Researcher: The target is 2-amino-4-hydroxy-6-hydroxymethyldihydropteridine pyrophosphokinase from Corallincola.

Target sequence: MSSYYLCSIGSNIDPELHVEQVITELVTRFGRVTLSPFIYTDPVGIASQRRFLNALFWFNTAQPEGAVKAQFNALEKSHGRDRSDSERSVKDRTLDLDIIAVSATPQFEAPSESYLQPIVQSLFADQALPVGVEFAELNVAGLKLGNRATAVDLDPTTRHISISD

Starting minibinder sequence: ELTIELDEDGNFTFSMDGEVTLEQQYNGSILYYIEAEESEDASEELREKAYEAYIKVKEEYFNQ

The predicted pose of the binder on its target:
């Protein structure tokens, strides 16, 4: 029996690097992953000091929630121990992975936070990002993504990552 | 089939029919590391060695 997992990605330390790497790692571990656009958000109350790069993603797996959470924890640990510049002394998030909802179908109770609504609408309602929403241009294994909802898959034979139609 | 072993020095040894590409090494090391972290039976020494070995392969892959 498998379940659908709606999850979030966040990072405010070298976010493009960590996000590009973790997309590869997620697809390698879970296979097909459907990603929202990746957008920048400002911290509330403190202008631009630690902008987050945020996205949502979902996938299907037979693994129970506890195992998915443990794998997310392992990935987060590996992103906190990467070779990094001098900023690693700052207590911030190189990578946050969270489970938001688990469902028997690829339909979810979506997050209600207003700053996430552009990517919720893009992911689930096929809407373009609103004018003025800043998105990331990411390169994942030679694949360009970040500006639109994108499904990414792993070929089980070749182990190559590709954008799925 | 890719076989992955962790040696006493904290390095992975990869083997399969044919050559093992760096991409295959990296992908395999992800799975090994995650399995070590998930295992209730894995020692802390094993988890630490798997983590360090995985980080070495990851750095090599992304620095090529």
């Amino acid at each position: 029996m498998s379940s659908y997992y709606l999850c979030s990605i966040g990072s405010n330390i070298d976010p493009e690097l960590h996000v590009e790497q973790v997309i590869t790692e997620l697809v390698t571990r879970f296979g097909r992953v459907t990603l929202s656009p990746f957008i920048y958000t400002d911290p509330v109350g403190i202008a631009s000091q630690r902008r987050f790069l945020n996205a949502l993603f979902w996938f299907n797996t037979a693994q129970p929630e506890g195992a998915v959470k443990a794998q997310f924890n392992a990935l987060e640990k590996s992103h906190g121990r990467d070779r990094s510049d001098s900023e690693r002394s700052v207590k911030d998030r190189t990578l946050d992975l969270d489970i938001i909802a688990v469902s028997a179908t690829p339909q979810f109770e979506a997050p209600s936070e207003s700053y996430l609504q552009p990517i919720v609408q893009s992911l689930f309602a096929d809407q373009a990002l609103p004018v003025g929403v800043e998105f990331a241009e990411l390169n994942v294994a030679g694949l360009k993504l970040g500006n639109r909802a994108t499904a990414v898959d792993l070929d089980p034979t070749t182990r190559h990552i590709s954008i799925s139609d | 089939e890719l076989t992955i072993e962790l040696d006493e020095d904290g390095n992975f040894t990869f083997s399969m029919d044919g050559e093992v590409t760096l991409e295959q090494q990296y992908n395999g090391s992800i799975l090994y590391y995650i399995e070590a972290e998930e295992s209730e039976d894995a020692s802390e020494e094993l988890r630490e060695k798997a983590y360090e070995a995985y980080i070495k392969v990851k750095e090599e892959y992304f620095n090529q």

Modeller: All structures and binding effects discussed here are computed predictions, not experimental measurements.

Researcher: What does E23K/E59L do to the starting binder?

Modeller: Predicted affinity falls. The substitutions reverse a charge on the binder's first helix and replace an acid with a hydrophobic side chain on its second. Neither design has a reliably placed pose on the target, so contacts cannot explain the difference. The starting sequence remains the template, the best design so far, on which each trial builds.

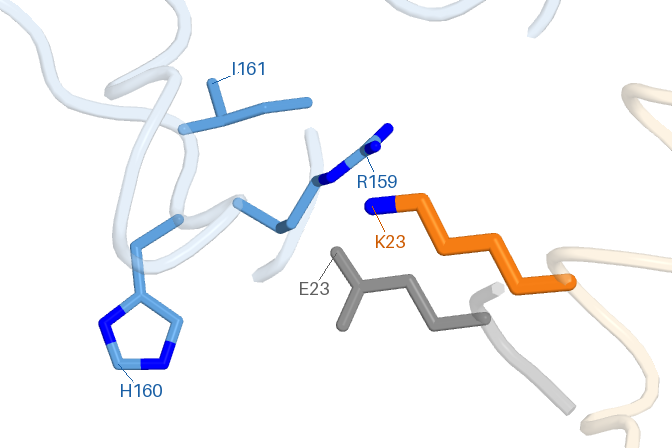
E23K is shown with target R159, H160 and I161, with the old side chain gray, the new one orange and target residues blue. Only one of the repeated predictions is pictured each time, with dashes for its possible hydrogen bonds; some don't hold up in repeat predictions, and the text doesn't count them.

Researcher: What about Y33F/K58M?

Modeller: That pair is expected to hurt. It removes a hydroxyl from the first helix and a positive charge from the second. The binding position stays uncertain, so neither loss can be tied to a contact.

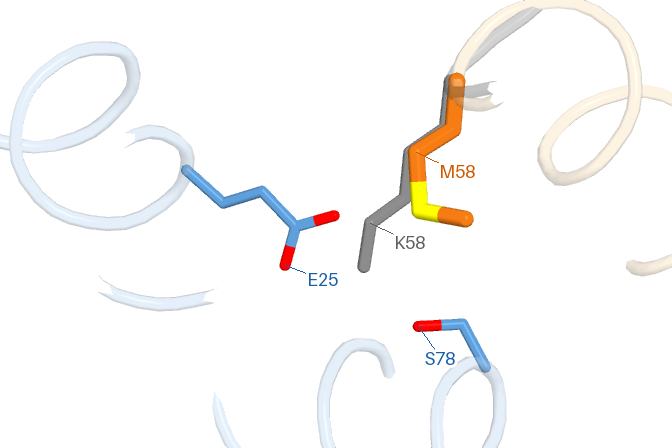
K58M appears with target E25 and S78, the old binder overlaid on the new pose.

Researcher: And I30E/Y51R?

Modeller: Predicted affinity drops. Charged residues replace a first-helix isoleucine and a second-helix tyrosine, but no dependable pose emerges to show why that matters.

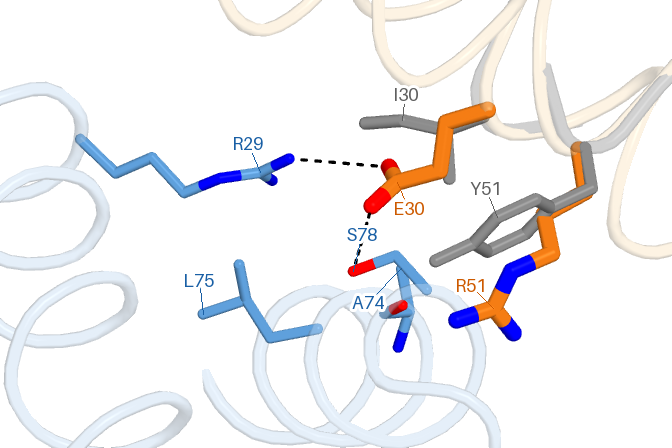
I30E/Y51R is drawn with target R29, A74, L75 and S78, the old binder overlaid on the new pose.

Researcher: How does E37R/F62I fare?

Modeller: It lowers predicted affinity. The first helix has a charge reversed and the second trades an aromatic ring for a smaller, branched side chain, with the interface still unresolved.

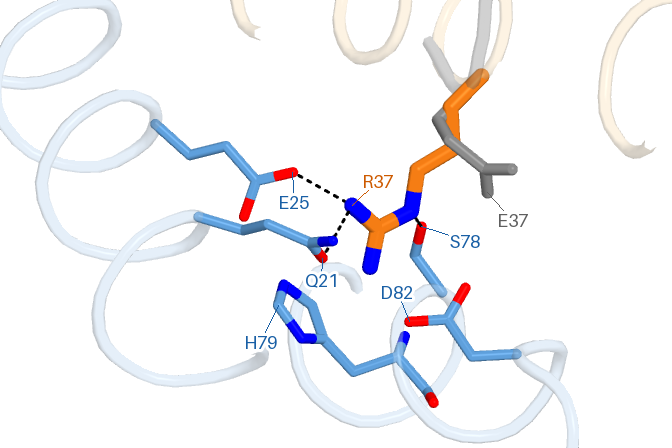
E37R appears with target Q21, E25, S78, H79 and D82, the old binder superposed on the new pose.

Researcher: What happens with Y33V/I34Y?

Modeller: This is expected to hurt. It effectively moves a tyrosine one place along the first helix and leaves a valine behind. The placement is too uncertain to supply an explanation.

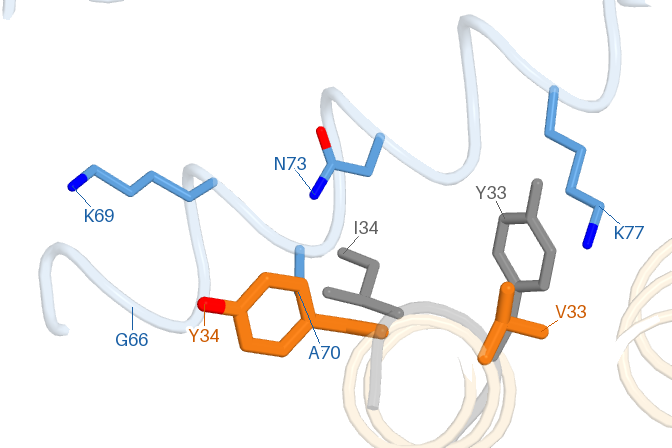
Y33V/I34Y is shown with target G66, K69, A70, N73 and K77, the old binder superposed on the new pose.

Researcher: And Y51W/E59D, both on the second helix?

Modeller: Predicted affinity declines. A larger ring and a shorter acid still give no trustworthy interface to interpret.

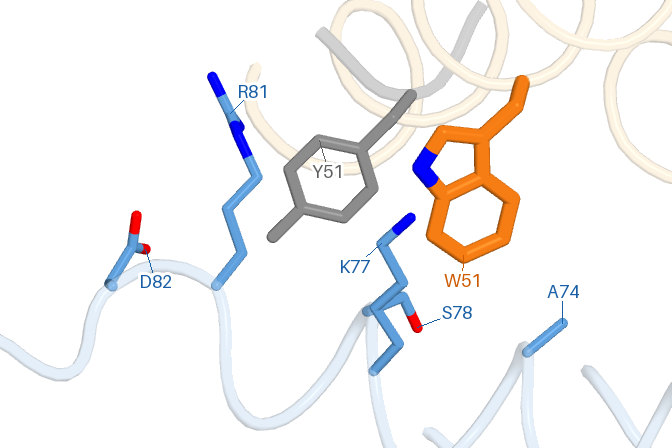
Y51W is drawn with target A74, K77, S78, R81 and D82.

Researcher: What does E23N do alone?

Modeller: It is expected to hurt, so the template is unchanged. A shorter, neutral amide replaces the acid. Lysine here was also in a losing trial, which may suggest a preference for glutamate, but neither variant has a settled pose to support that.

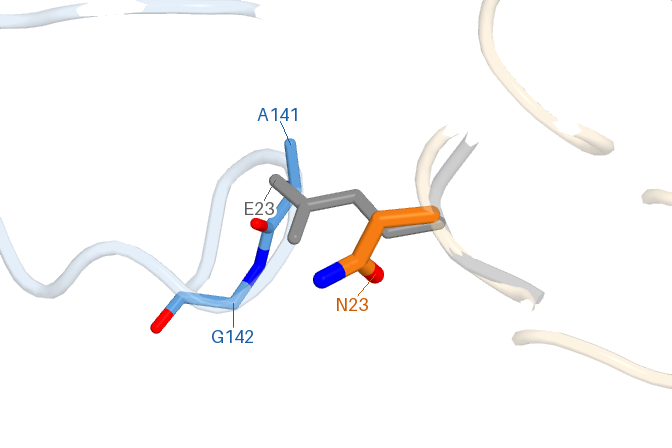
E23N appears with target A141 and G142, the old binder overlaid on the new pose.

Researcher: What comes of I30L/E52D?

Modeller: Predicted affinity rises, and this becomes the template. The binder now adopts a credible pose, in which its L30 lightly brushes target E25, T28 and L75, while D52 on its second helix makes no consistent contact. Leucine generally suits helices better than isoleucine and may fit more easily against this helical target surface. Such light contacts explain little, however, and neither substitution is tested alone.

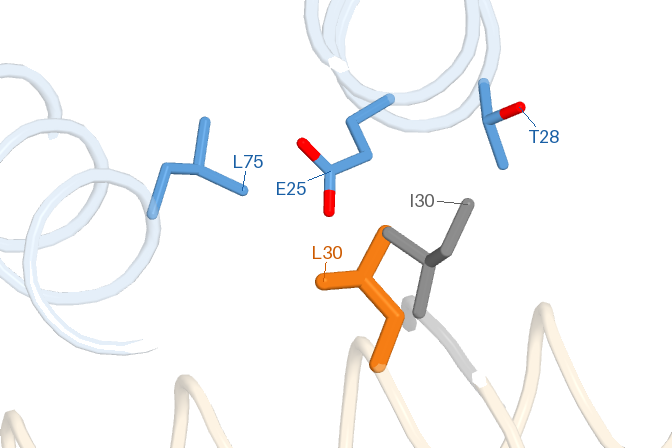
I30L is shown with target E25, T28 and L75.

Researcher: How does L31M/K58L compare with that template?

Modeller: Predicted affinity falls sharply, and the pose becomes unreliable. In the template, binder L31 rests against target R29. Binder K58 forms a salt bridge with target E25 and hydrogen bonds to H79 and the backbone of S78. Leucine cannot make those polar interactions, a plausible cause, though the more flexible methionine at 31 may contribute.

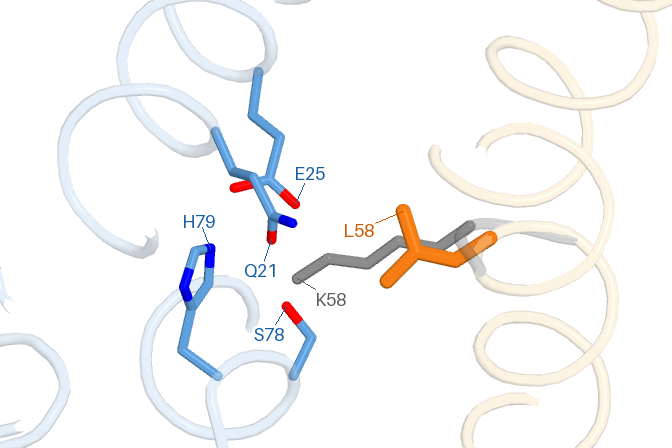
K58L appears with target Q21, E25, S78 and H79, the variant placed on the earlier design's pose.

Researcher: And K58W by itself?

Modeller: It is expected to hurt badly. A bulky, neutral ring replaces the amine that reaches target E25, S78 and H79, and the binder loses its defined placement. This trial isolates position 58 and suggests that the site needs a slender, positively charged hydrogen-bond donor.

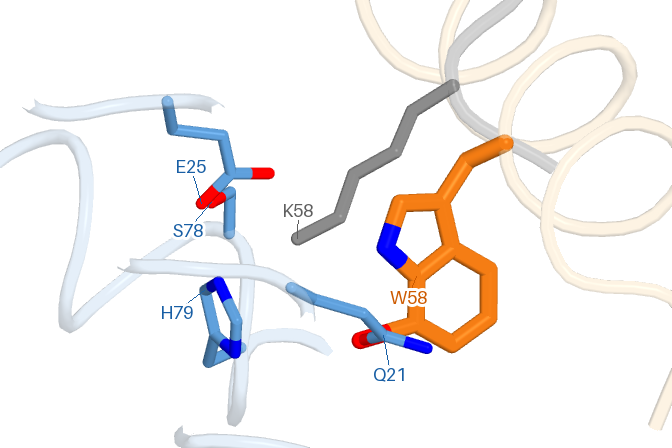
K58W is drawn with target Q21, E25, S78 and H79.

Researcher: What about E38P/F62Y?

Modeller: There is a large fall in predicted affinity, with no dependable pose left. In the template, binder E38 lies against target A70, and binder F62 against target Q21 and T24. Proline may disrupt the first helix, or the added hydroxyl may fit poorly at 62. The trial cannot separate these possibilities.

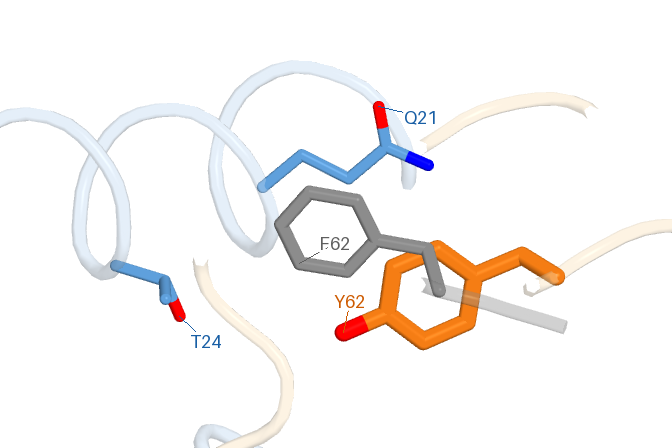
F62Y appears with target Q21 and T24, the variant placed on the earlier design's pose.

Researcher: What is the effect of E37Y?

Modeller: Predicted affinity is about the same, so the template keeps E37. That glutamate sits against target A74 and forms a salt bridge with K77. Tyrosine gives up the bridge but lies against target N73 and A74, so the added packing may offset the lost charge pair.

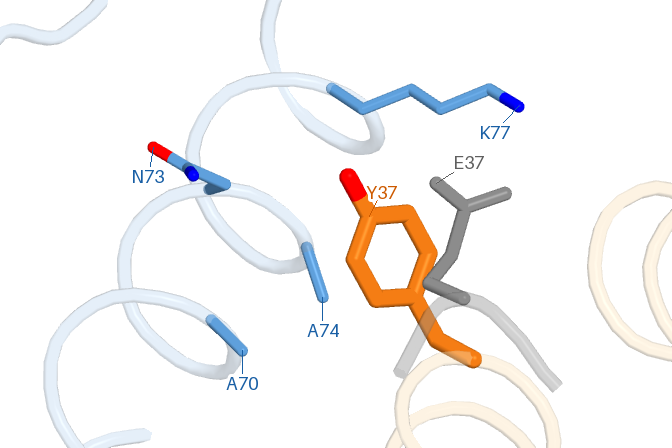
E37Y is shown with target A70, N73, A74 and K77.

Researcher: And Y26F/Y33Q?

Modeller: This pair is expected to hurt greatly, and it leaves the pose uncertain. In the template, binder Y26 only grazes target E25 and T28, whereas binder Y33 covers target A74 and S78 and hydrogen bonds to the A74 backbone. Losing the ring at 33 seems the likelier cause, although that substitution is not isolated.

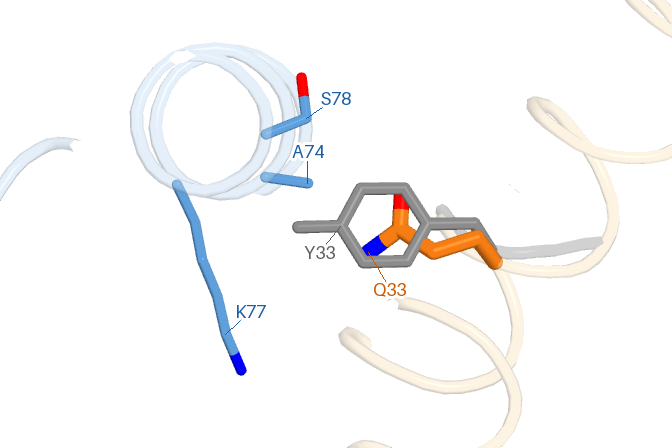
Y33Q appears with target A74, K77 and S78, the variant superposed on the earlier design's pose.

Researcher: What does I34L do?

Modeller: Predicted affinity rises strongly, and L34 joins the template. Isoleucine contacts target R29 and Q71; leucine keeps both and also reaches L75. Moving the branch farther from the backbone probably improves the hydrophobic fit between the target's helices.

Other contacts shift too. Binder Y26 gains packing and a hydrogen bond with target E25, and binder L31 now meets target T28. Binder E23 loses its contact with target R159, and binder K58 its bond to the target S78 backbone.

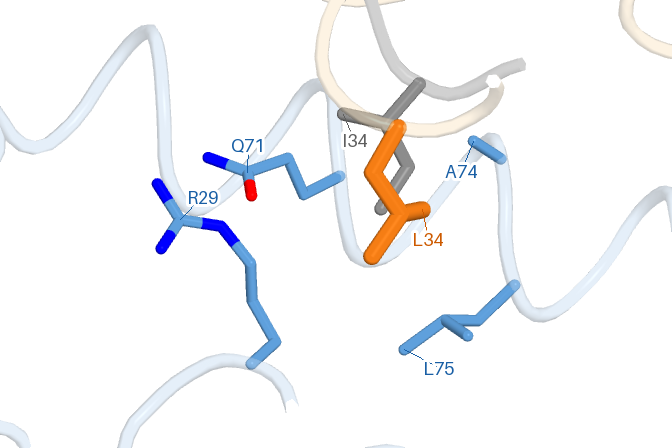
I34L is drawn with target R29, Q71, A74 and L75.

Researcher: How does Y33H/K58Q fare?

Modeller: Predicted affinity drops steeply, and no reliable pose survives. In this template, binder Y33 lies on target A74 and bonds to its backbone, while binder K58 pairs with target E25 and hydrogen bonds to Q21 and H79. Histidine has less reach than tyrosine, and glutamine can donate hydrogen bonds but lacks a charge. Either change, or both, could be responsible.

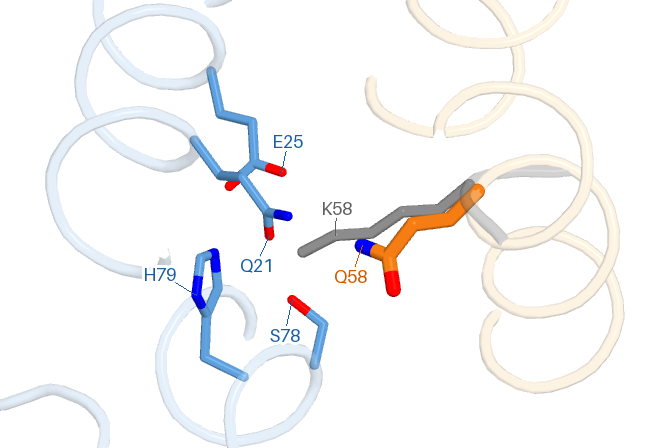
K58Q appears with target Q21, E25, S78 and H79, the variant superposed on the earlier design's pose.

Researcher: What about N27Q/Y51E?

Modeller: It is expected to help, and both substitutions enter the template. On the first helix, Q27 retains asparagine's contact with target T28 and adds hydrogen bonds to R159, including its backbone. Binder Y51 lies against target K77, S78 and R81, whereas E51 keeps only K77 but forms a salt bridge with it. The longer amide and the complementary charge are both plausible contributors, and neither can take sole credit.

Meanwhile, binder Y26 shifts from target E25 to T24, binder L31 leaves target T28, and binder K58 gains hydrogen bonds to target S78, including its backbone.

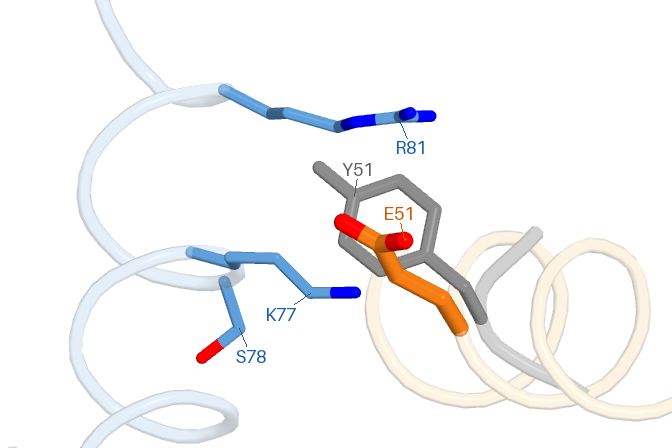
Y51E is shown with target K77, S78 and R81.

Researcher: And E23D/K58R?

Modeller: Predicted affinity holds about level, and the template stays. Binder E23 hydrogen bonds to target H160, which the shorter aspartate scarcely reaches. Arginine at 58 preserves lysine's interactions with target E25 and S78, adding a hydrogen bond to H79 and packing against S78. Binder E51 also gains contact with target S78 as binder Y54 loses it. Arginine's tolerance fits a need for positive charge at 58, though opposing effects of the two substitutions could be cancelling.

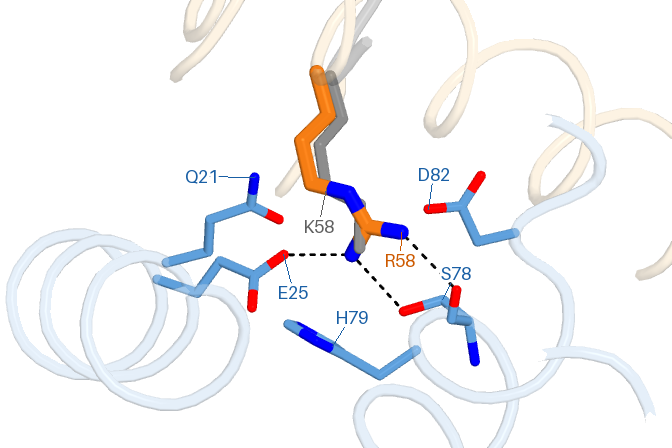
K58R is drawn with target Q21, E25, S78, H79 and D82.

Researcher: What happens with E38K/I55F?

Modeller: Little change in affinity is predicted, so neither is carried forward. Binder E38 rests against target A67 and Q71. Lysine keeps the Q71 contact and hydrogen bonds to target Q63, but brings its positive charge near R29. On the second helix, I55 contacts target S78 whereas F55 contacts R81, and binder K58 loses its bond to the S78 backbone. The gains and losses may roughly balance.

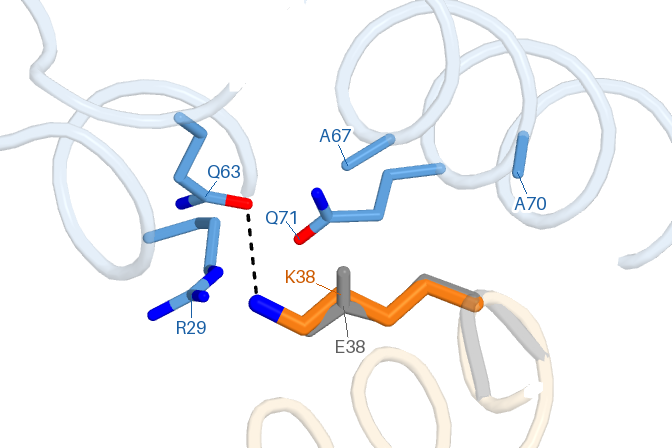
E38K appears with target R29, Q63, A67, A70 and Q71.

Researcher: Which design is best overall?

Modeller: It is the template carrying N27Q/I30L/I34L/Y51E/E52D, with a confidently modelled interface and far higher predicted affinity than the start.

Final sequence: ELTIELDEDGNFTFSMDGEVTLEQQYQGSLLYYLEAEESEDASEELREKAEDAYIKVKEEYFNQ

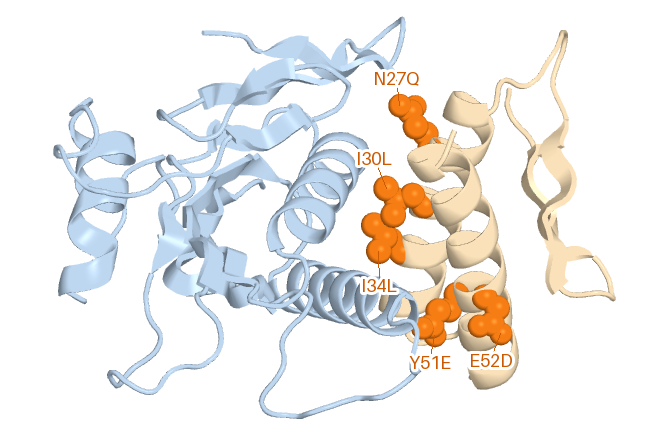
The whole final complex shows the target in pale blue and the binder in pale orange, with side chains that differ from the start as orange spheres.

Researcher: What does this target want from a binder?

Modeller: The predictions favor a hydrophobic face on the first helix, bordered by polar and charged contacts. Binder leucines at 30, 31 and 34 cover target E25, T28, R29, Q71 and L75, with the clearest evidence for L34. Aromatic residues extend that surface: binder Y33 on target A74 and S78, Y26 on target T24, and F62 on target Q21 and T24.

On the second helix, they favor a long, positive side chain at 58, lysine or apparently arginine, facing target E25 and S78, with binder Y54 and I55 also meeting S78. The best design offers E37 and E51 to target K77, Q27 to target R159, and E23 to target H160, although Q27 and E51 are supported only as a pair. Position 37 also accepts tyrosine, and paired trials suggest some latitude at 23, 38 and 55.

The predictions argue against uncharged replacements at 58, most directly tryptophan. Smaller residues at 33, methionine at 31, phenylalanine at 26, proline at 38 and tyrosine at 62 also warrant caution, though each is expected to hurt only on the evidence of a paired trial.